The target is a bacterial YCII-related domain-containing protein.

Target sequence: MTRYLISFNDGAMDHIPAAEMPDVGKASHEVVQEAVNAGVWVFGGGLERQRASVVATDGTVTDGPYPETKEVVGGFAVVDVATREEALVWAAKIAAGCRCAQEVRELMDDPETDAMLRAAAGR

Starting minibinder sequence: SRREKLRESLRSLARNFSKEADRFIEALQELRAEGAPREDVEAVLKEFREMLRQHEETREAIEEMLRQ

Folding the sequences together gives this model.
Amino acid sequence: MTRYLISFNDGAMDHIPAAEMPDVGKASHEVVQEAVNAGVWVFGGGLERQRASVVATDGTVTDGPYPETKEVVGGFAVVDVATREEALVWAAKIAAGCRCAQEVRELMDDPETDAMLRAAAGR
Amino acid sequence: SRREKLRESLRSLARNFSKEADRFIEALQELRAEGAPREDVEAVLKEFREMLRQHEETREAIEEMLRQ
């Protein structure tokens, strides 16, 4: 089982008329429900457009994104599936529901963090 | 009305797409369980990409009609 990040950039949904956004919301949440029912949903959501901050290693906070940022995340999902091919089909379902293309990236395994999360949930 | 029929068509399209996509997930899972060769997996993906192209073209056409 491998986790995949499925994401779209800010602005990818701008072509959708405001009057249709309730239908988009319903369709996208139906896909989320299907992923939950299939046992593959980890986490995800849309990102608020209005605020980004950059926190430096010295704690200084400035407005983001970085001036050279070429891609700004608009929303994402993480799914846990057996193969990349299954992740691509889930991404296609999300793309149909959201009415925008989805990028698919494999997450690195992180057994140390996974162990921390299991220990916290067991308590 | 014509607008409501078009919206019903979009809803029907989404349901049909979801059912077809589920079939592809099931097919991929079955091929994995059988240890099928890579070429069988790629054949399923090729078929899936064709279905995606057809779905996108239909959706774009309906959405264009709704904008008019």

None of these binders has been made or tested, so every structure and binding effect described here is a prediction.

## Design 1: R7L and F17M

Both edits sit in helix 1 of the starting binder, the first baseline. Arg7 grazes target Asp23, while Phe17 rests against target Ala92, Lys93 and Ala96. Binding-wise, the variant is predicted to be essentially unchanged, and neither edit is kept. Leu7 brushes target Glu20, and Met17 retains only the contact with target Ala96. A flexible hydrophobic side chain appears able to stand in for the ring, at least alongside R7L.

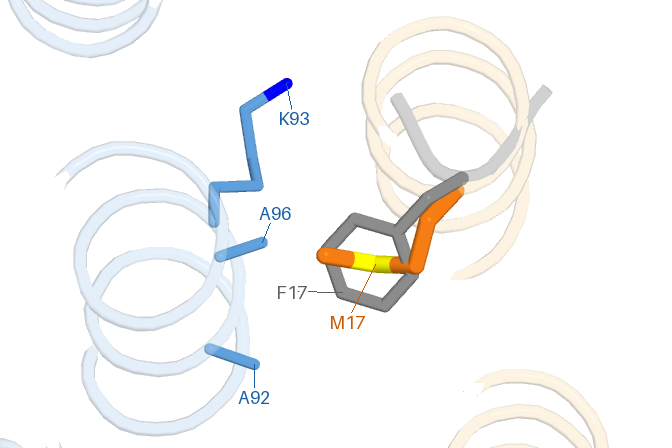
F17M beside target Ala92, Lys93 and Ala96, with the old side chain gray, the new one orange and target residues blue. These views use one predicted model apiece and draw its polar contacts as dashes; only those that persist from model to model count as bonds in the text.

## Design 2: V41K

Val41, in binder helix 2, lies against target Glu85. The thing to know about V41K is that it greatly weakens the predicted interaction, so valine stays. The variant has no reliable placement on the target. Lysine might seem a good partner for glutamate, but binder Arg38 already pairs with Glu85, and a second positive charge may be poorly accommodated where a nonpolar group sat.

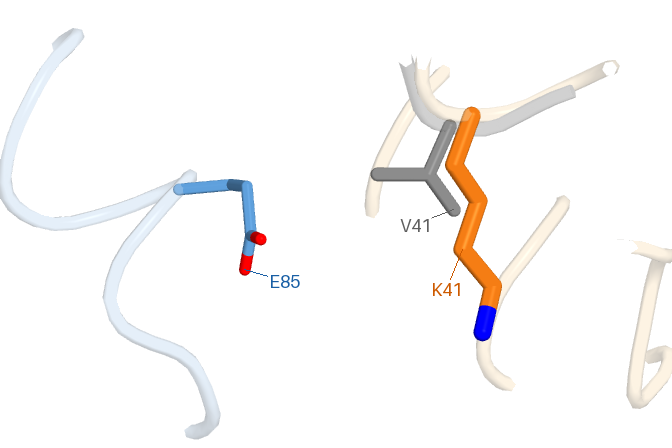
V41K overlaid on the baseline pose, with target Glu85.

## Design 3: F17W and R32I

In binder helix 1, Phe17 meets target Ala92, Lys93 and Ala96, and Arg32 touches Ala82 in a target loop. Modeling suggests that these edits greatly loosen binding relative to the baseline, and both are dropped. No dependable complex emerges. Tryptophan may be too bulky against the target helix, but its effect cannot be separated from that of R32I.

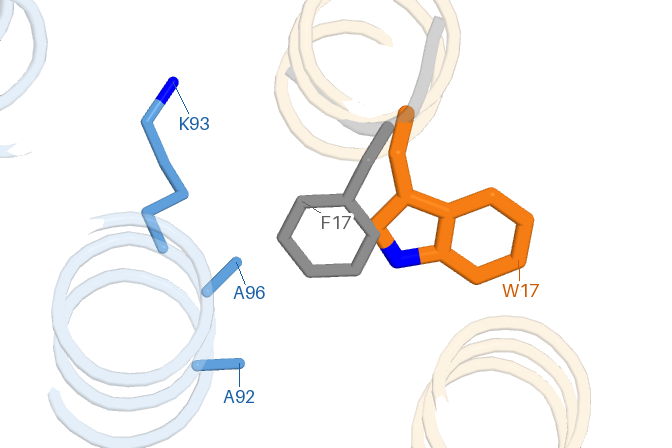
F17W overlaid on the baseline pose, with target Ala92, Lys93 and Ala96.

## Design 4: S18E

Ser18, in binder helix 1, hydrogen-bonds to target Glu34 and Lys93. With S18E, the binder is expected to bind far less readily, and serine stays. The new contacts are uncertain. Glutamate probably fits badly because it is longer, lacks serine's hydroxyl donor and brings negative charge toward target Glu34, which already has binder Asp22 nearby.

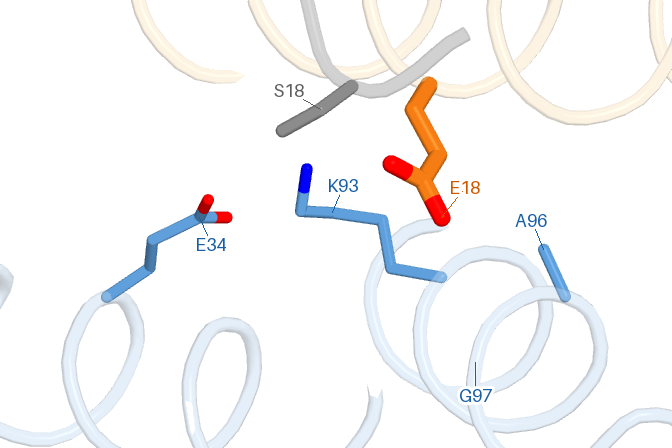
S18E with target Glu34, Lys93, Ala96 and Gly97.

## Design 5: A21I

Ala21, in binder helix 1, sits against target Lys93. In predicted binding, the A21I variant is severely impaired and is set aside. It finds no well-defined position on the target. Alanine's methyl group likely allows a close approach that branched isoleucine obstructs, perhaps also disturbing the bonds that binder Ser18 and Asp22 make with the same lysine.

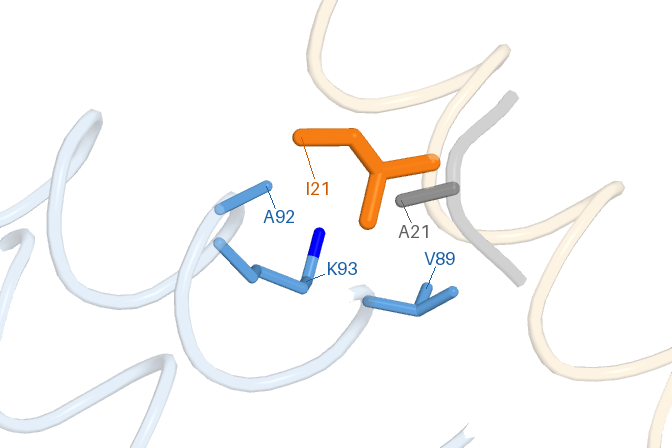
A21I with target Val89, Ala92 and Lys93.

## Design 6: R7V and R59K

Binder Arg7, in helix 1, lightly touches target Asp23, while Arg59, in helix 2, has no lasting target contact. The main point about this pair is that it sharply weakens the modeled interaction, so both arginines stay. The binding arrangement is unresolved, and the sparse original contacts do not explain the loss. Valine's low preference for helices could contribute, but either edit may be responsible.

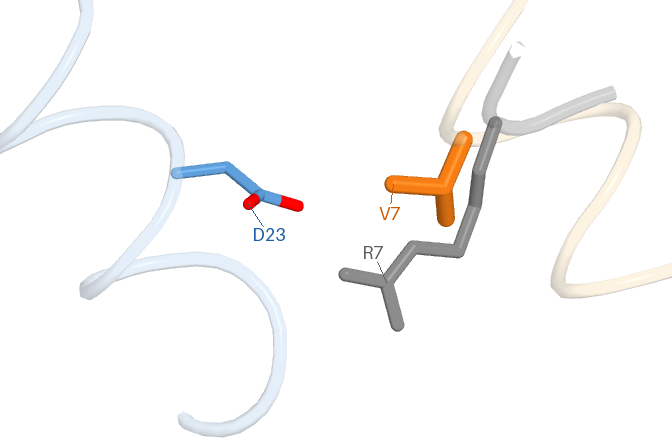
R7V with target Asp23.

## Design 7: L28N

Leu28, in binder helix 1, lies across target Glu85 and Glu86. The prediction is that L28N binds much more loosely than the baseline, which stands. No trustworthy complex is available to inspect. Glutamates have nonpolar stems beneath their charged tips, and leucine probably covers these better than the shorter, polar asparagine, which is also less suited to a helix.

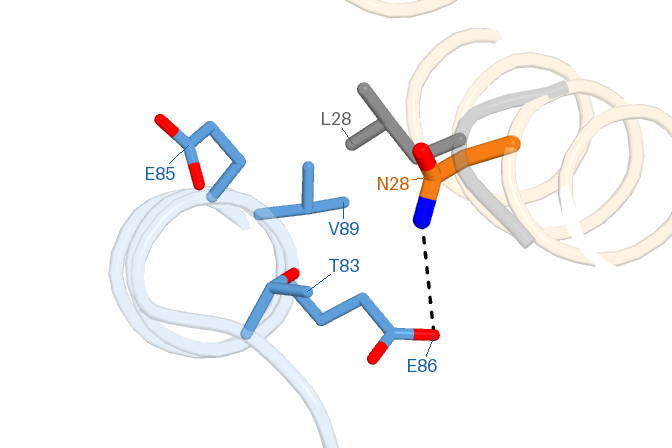
L28N with target Thr83, Glu85, Glu86 and Val89.

## Design 8: I25V and R59W

Ile25, in binder helix 1, nestles against target Val89 and Trp90, whereas Arg59, in helix 2, makes no consistent contact. Carrying both edits, the binder is predicted to engage the target far less readily, and neither is retained. Its placement becomes uncertain. Trimming a hydrophobic contact is a plausible cause, though this design alone cannot exclude the new tryptophan.

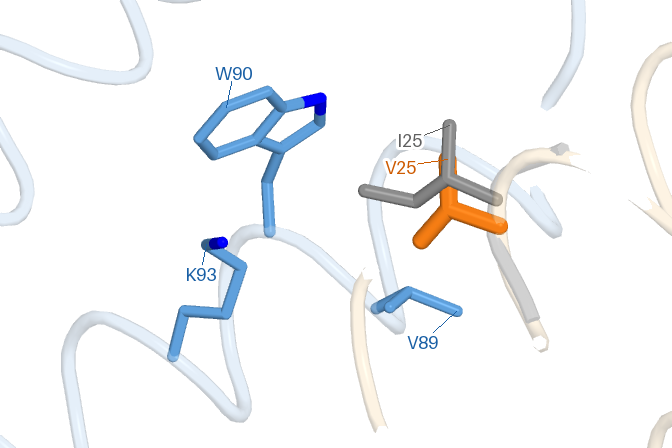
I25V overlaid on the baseline pose, with target Val89, Trp90 and Lys93.

## Design 9: I25V

Here the only edit is at binder Ile25, the helix 1 residue that meets target Val89 and Trp90. Binding-wise, the I25V variant is computed to be badly impaired, so isoleucine stays. Again no clear complex forms, showing that this edit suffices for a large loss without R59W. Valine is just one carbon smaller, which suggests that this hydrophobic patch needs isoleucine's full reach.

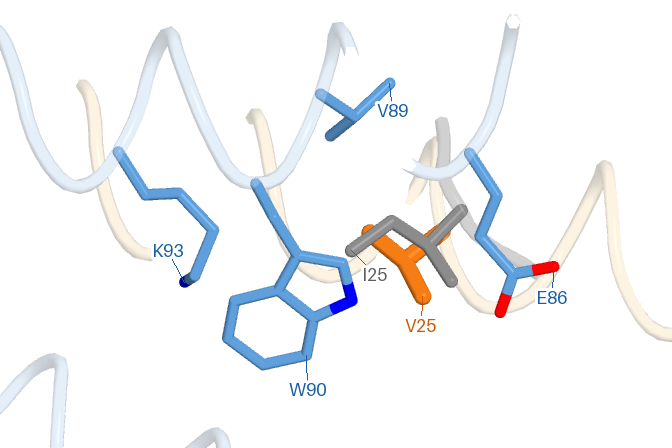
I25V with target Glu86, Val89, Trp90 and Lys93.

## Design 10: F48Y

Phe48, in binder helix 2, covers target Val89 and Ala92. What matters about F48Y is that it weakens the predicted interaction, though less drastically than I25V, and it is not kept. The variant's contacts cannot be assigned reliably. Tyrosine's added hydroxyl may crowd this nonpolar spot or become buried without a hydrogen-bond partner.

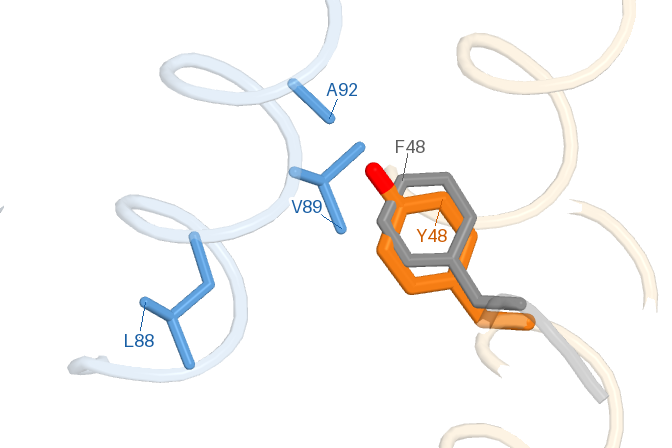
F48Y with target Leu88, Val89 and Ala92.

## Design 11: F17W and R38H

Binder Phe17, in helix 1, contacts target Ala92, Lys93 and Ala96, and Arg38, in helix 2, forms a salt bridge with target Glu85. Modeling indicates that the pair loosens binding greatly, leaving the baseline in place. No stable placement is found. Histidine is shorter than arginine and mostly neutral, so it probably forfeits the salt bridge. Tryptophan is again suspect, but neither edit is isolated.

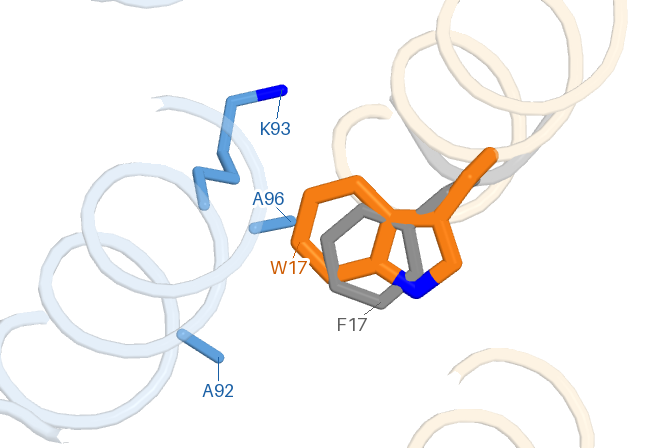
F17W with target Ala92, Lys93 and Ala96.

## Design 12: F17D

This edit puts a short acid in place of binder Phe17, the helix 1 ring lying over target Ala92, Lys93 and Ala96. With F17D, the binder is expected to bind much less readily, and phenylalanine stays. No convincing complex results, despite the possibility of pairing with Lys93. Taken with the tolerance of methionine in design 1, this suggests that the position needs hydrophobic coverage more than a complementary charge.

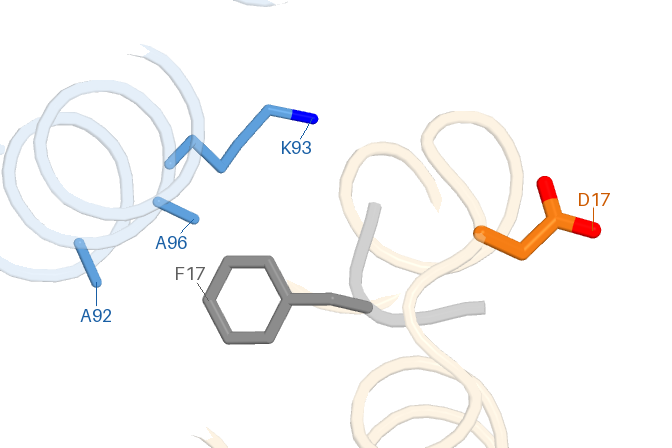
F17D overlaid on the baseline pose, with target Ala92, Lys93 and Ala96.

## Design 13: R32H

Arg32, near the end of binder helix 1, touches target Ala82. For predicted binding, the R32H variant is improved, and it becomes the baseline. His32 rests against the neighboring target residue, Thr83. A compact ring may fit this loop better than a long, mobile arginine, and it has less freedom to lose on binding.

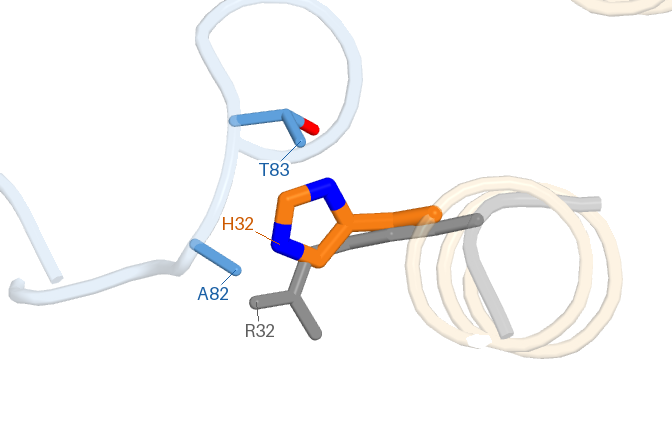
R32H with target Ala82 and Thr83.

## Design 14: R67K

Arg67, at the far end of binder helix 2, has no persistent contact with the target. The thing to know about R67K is that it leaves the predicted interaction about where it was, so it is not carried forward. Lys67 also stays clear of the target, and exchanging positive side chains away from the interface probably changes little.

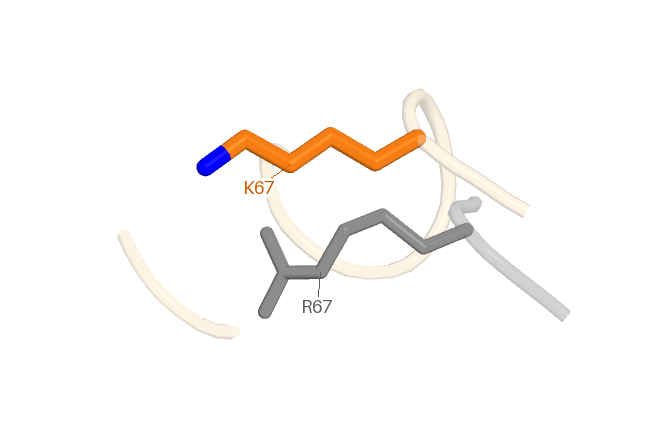
R67K, with no target residue close enough to be drawn.

## Design 15: L28I and Q29R

In the baseline's helix 1, Leu28 contacts target Glu85 and Glu86, while Gln29 lies against Glu86 and hydrogen-bonds to it. The modeled complex suggests that these edits greatly loosen binding, and both are discarded.

Arg29 gains a salt bridge with target Glu86, which binder Ile25 now also touches. However, Ile28 reaches only target Glu85, and binder Arg38 loses its salt bridge to that residue. The new ion pair apparently fails to compensate for the disturbed arrangement, although the loss cannot be assigned to either edit alone.

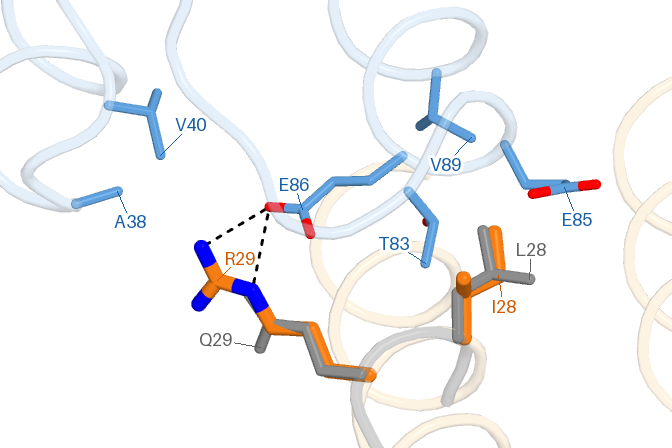
L28I and Q29R with target Ala38, Val40, Thr83, Glu85, Glu86 and Val89.

## Design 16: V41L

Binder Val41, in helix 2, abuts target Glu85. With V41L, the binder is predicted to bind much as before, and the baseline keeps valine. Leu41 reaches target Thr83 as well as Glu85, while binder Ile25 and Leu45 pick up target Glu86 and Leu88, respectively. Against that, binder Leu28 loses target Glu86, and binder Glu42 approaches the like-charged Glu85. These changes may cancel. Compared with V41K, the result suggests that extra size is acceptable here if it is nonpolar.

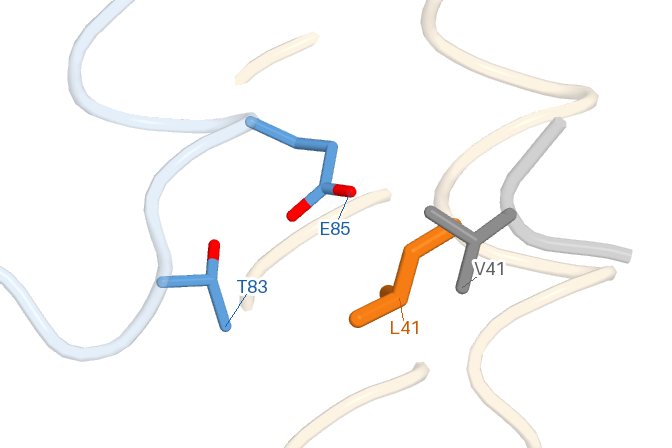
V41L with target Thr83 and Glu85.

## Design 17: R23G and H55F

Neither Arg23 in binder helix 1 nor His55 in helix 2 holds a sustained target contact. The key point about this pair is that it strengthens the predicted interaction, and both edits join R32H in the baseline.

Phe55 settles against target Ala96, while Gly23 remains off the interface. Binder Arg11 now touches target Asp23, and binder Ser18 adds a backbone hydrogen bond with target Lys93, though binder Leu52 leaves target Ala92. Nonpolar coverage of Ala96 is a plausible source of the gain, but glycine could also subtly adjust helix 1, so the credit belongs to the pair.

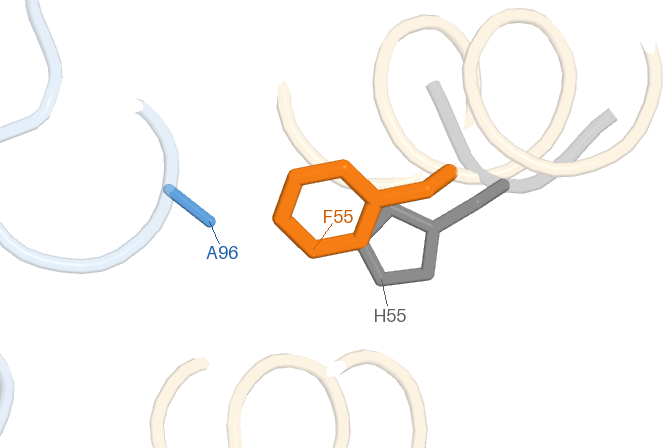
H55F with target Ala96.

## Design 18: R7K

In the current baseline, Arg7 of helix 1 skims target Ala19, Glu20 and Asp23. The modeled complex suggests that R7K loosens binding greatly, so arginine stays. Lys7 makes no lasting contact, binder Arg11 loses its packing against target Asp23, and the backbone hydrogen bond between binder Ser18 and target Lys93 disappears. Helix 1 may be seated differently. Positive charge alone seems insufficient, yet leucine is tolerated in design 1, so these light contacts do not fully explain the result.

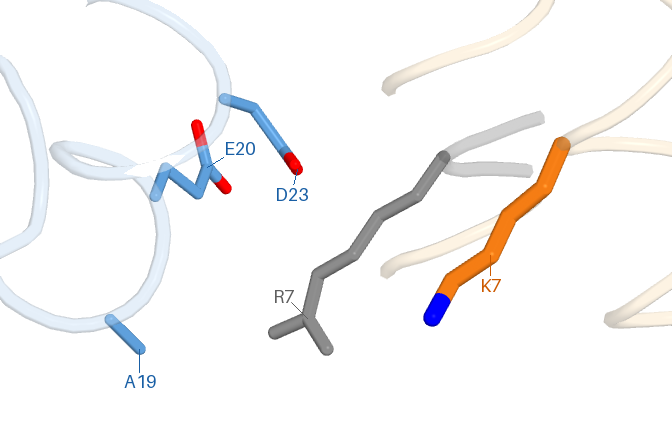
R7K with target Ala19, Glu20 and Asp23.

## Design 19: A14I

Ala14, in binder helix 1, makes no regular contact with the target. Binding-wise, the A14I variant is predicted to be improved, and it becomes the baseline. Ile14 reaches target Ala96, and binder Leu10 gains contact with target Arg99 in the adjoining loop. Isoleucine probably fills space that alanine leaves empty. The same substitution has the opposite effect at binder position 21, where alanine already touches the target.

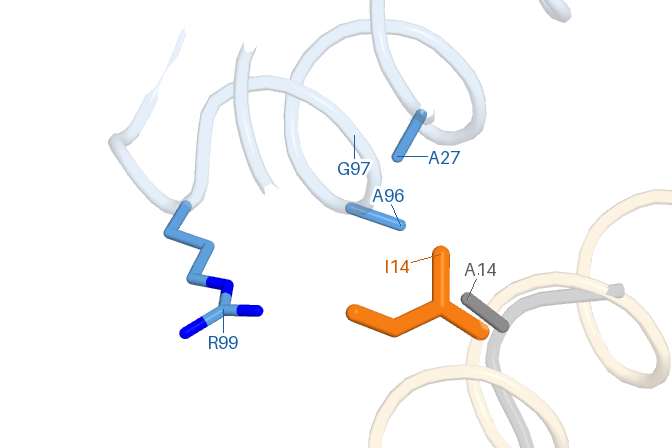
A14I with target Ala27, Ala96, Gly97 and Arg99.

## What this target wants from a binder

The best design overall is design 19, which carries A14I, R23G, R32H and H55F. It is predicted to bind far better than the starting binder, and its interface is modeled with confidence.

Final sequence: SRREKLRESLRSLIRNFSKEADGFIEALQELHAEGAPREDVEAVLKEFREMLRQFEETREAIEEMLRQ

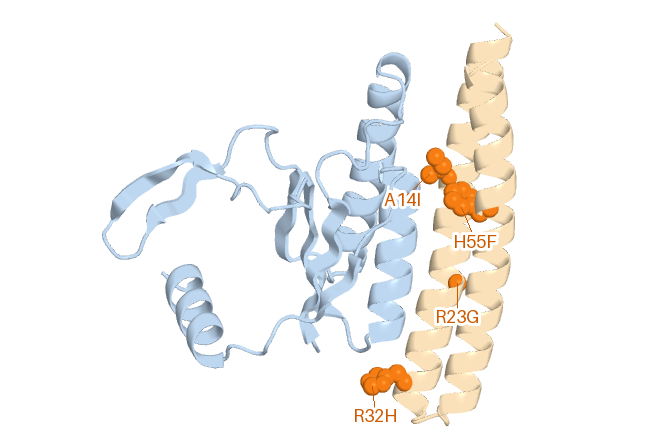
The whole final complex, with the target pale blue, the binder pale orange and the side chains that differ from the start as orange spheres.

The predictions favor closely fitted nonpolar side chains along the target's helical stretch from Glu85 to Ala96. Binder Leu28, Val41 and Leu45 surround target Glu85, Ile25 meets target Val89 and Trp90, and Phe48 covers target Val89 and Ala92. Binder Ile14, Phe17 and Phe55 gather around target Ala96, where added hydrophobic contact accompanies predicted gains, although H55F is only assessed together with R23G. Leucine is tolerated at binder position 41, and methionine appears acceptable at 17.

Around target Lys93, the predictions favor small side chains at binder positions 18 and 21, serine for its hydrogen bonds and alanine for a close approach, with binder Asp22 supplying a salt bridge. Binder Arg11, Arg15 and Arg38 pair with target Asp23, Glu30 and Glu85, respectively, and a compact histidine at binder position 32 suits the target loop at Thr83.

On the binder, the predictions disfavor acids at 17 or 18, lysine at 41, added bulk at 21, a shorter side chain at 25, and more polar replacements at 28 or 48. Tryptophan at 17 and the L28I and Q29R pair also warrant caution, though their individual effects are unresolved. Arg7 is safest left alone: as with I25V, even a conservative edit there can carry a large predicted cost.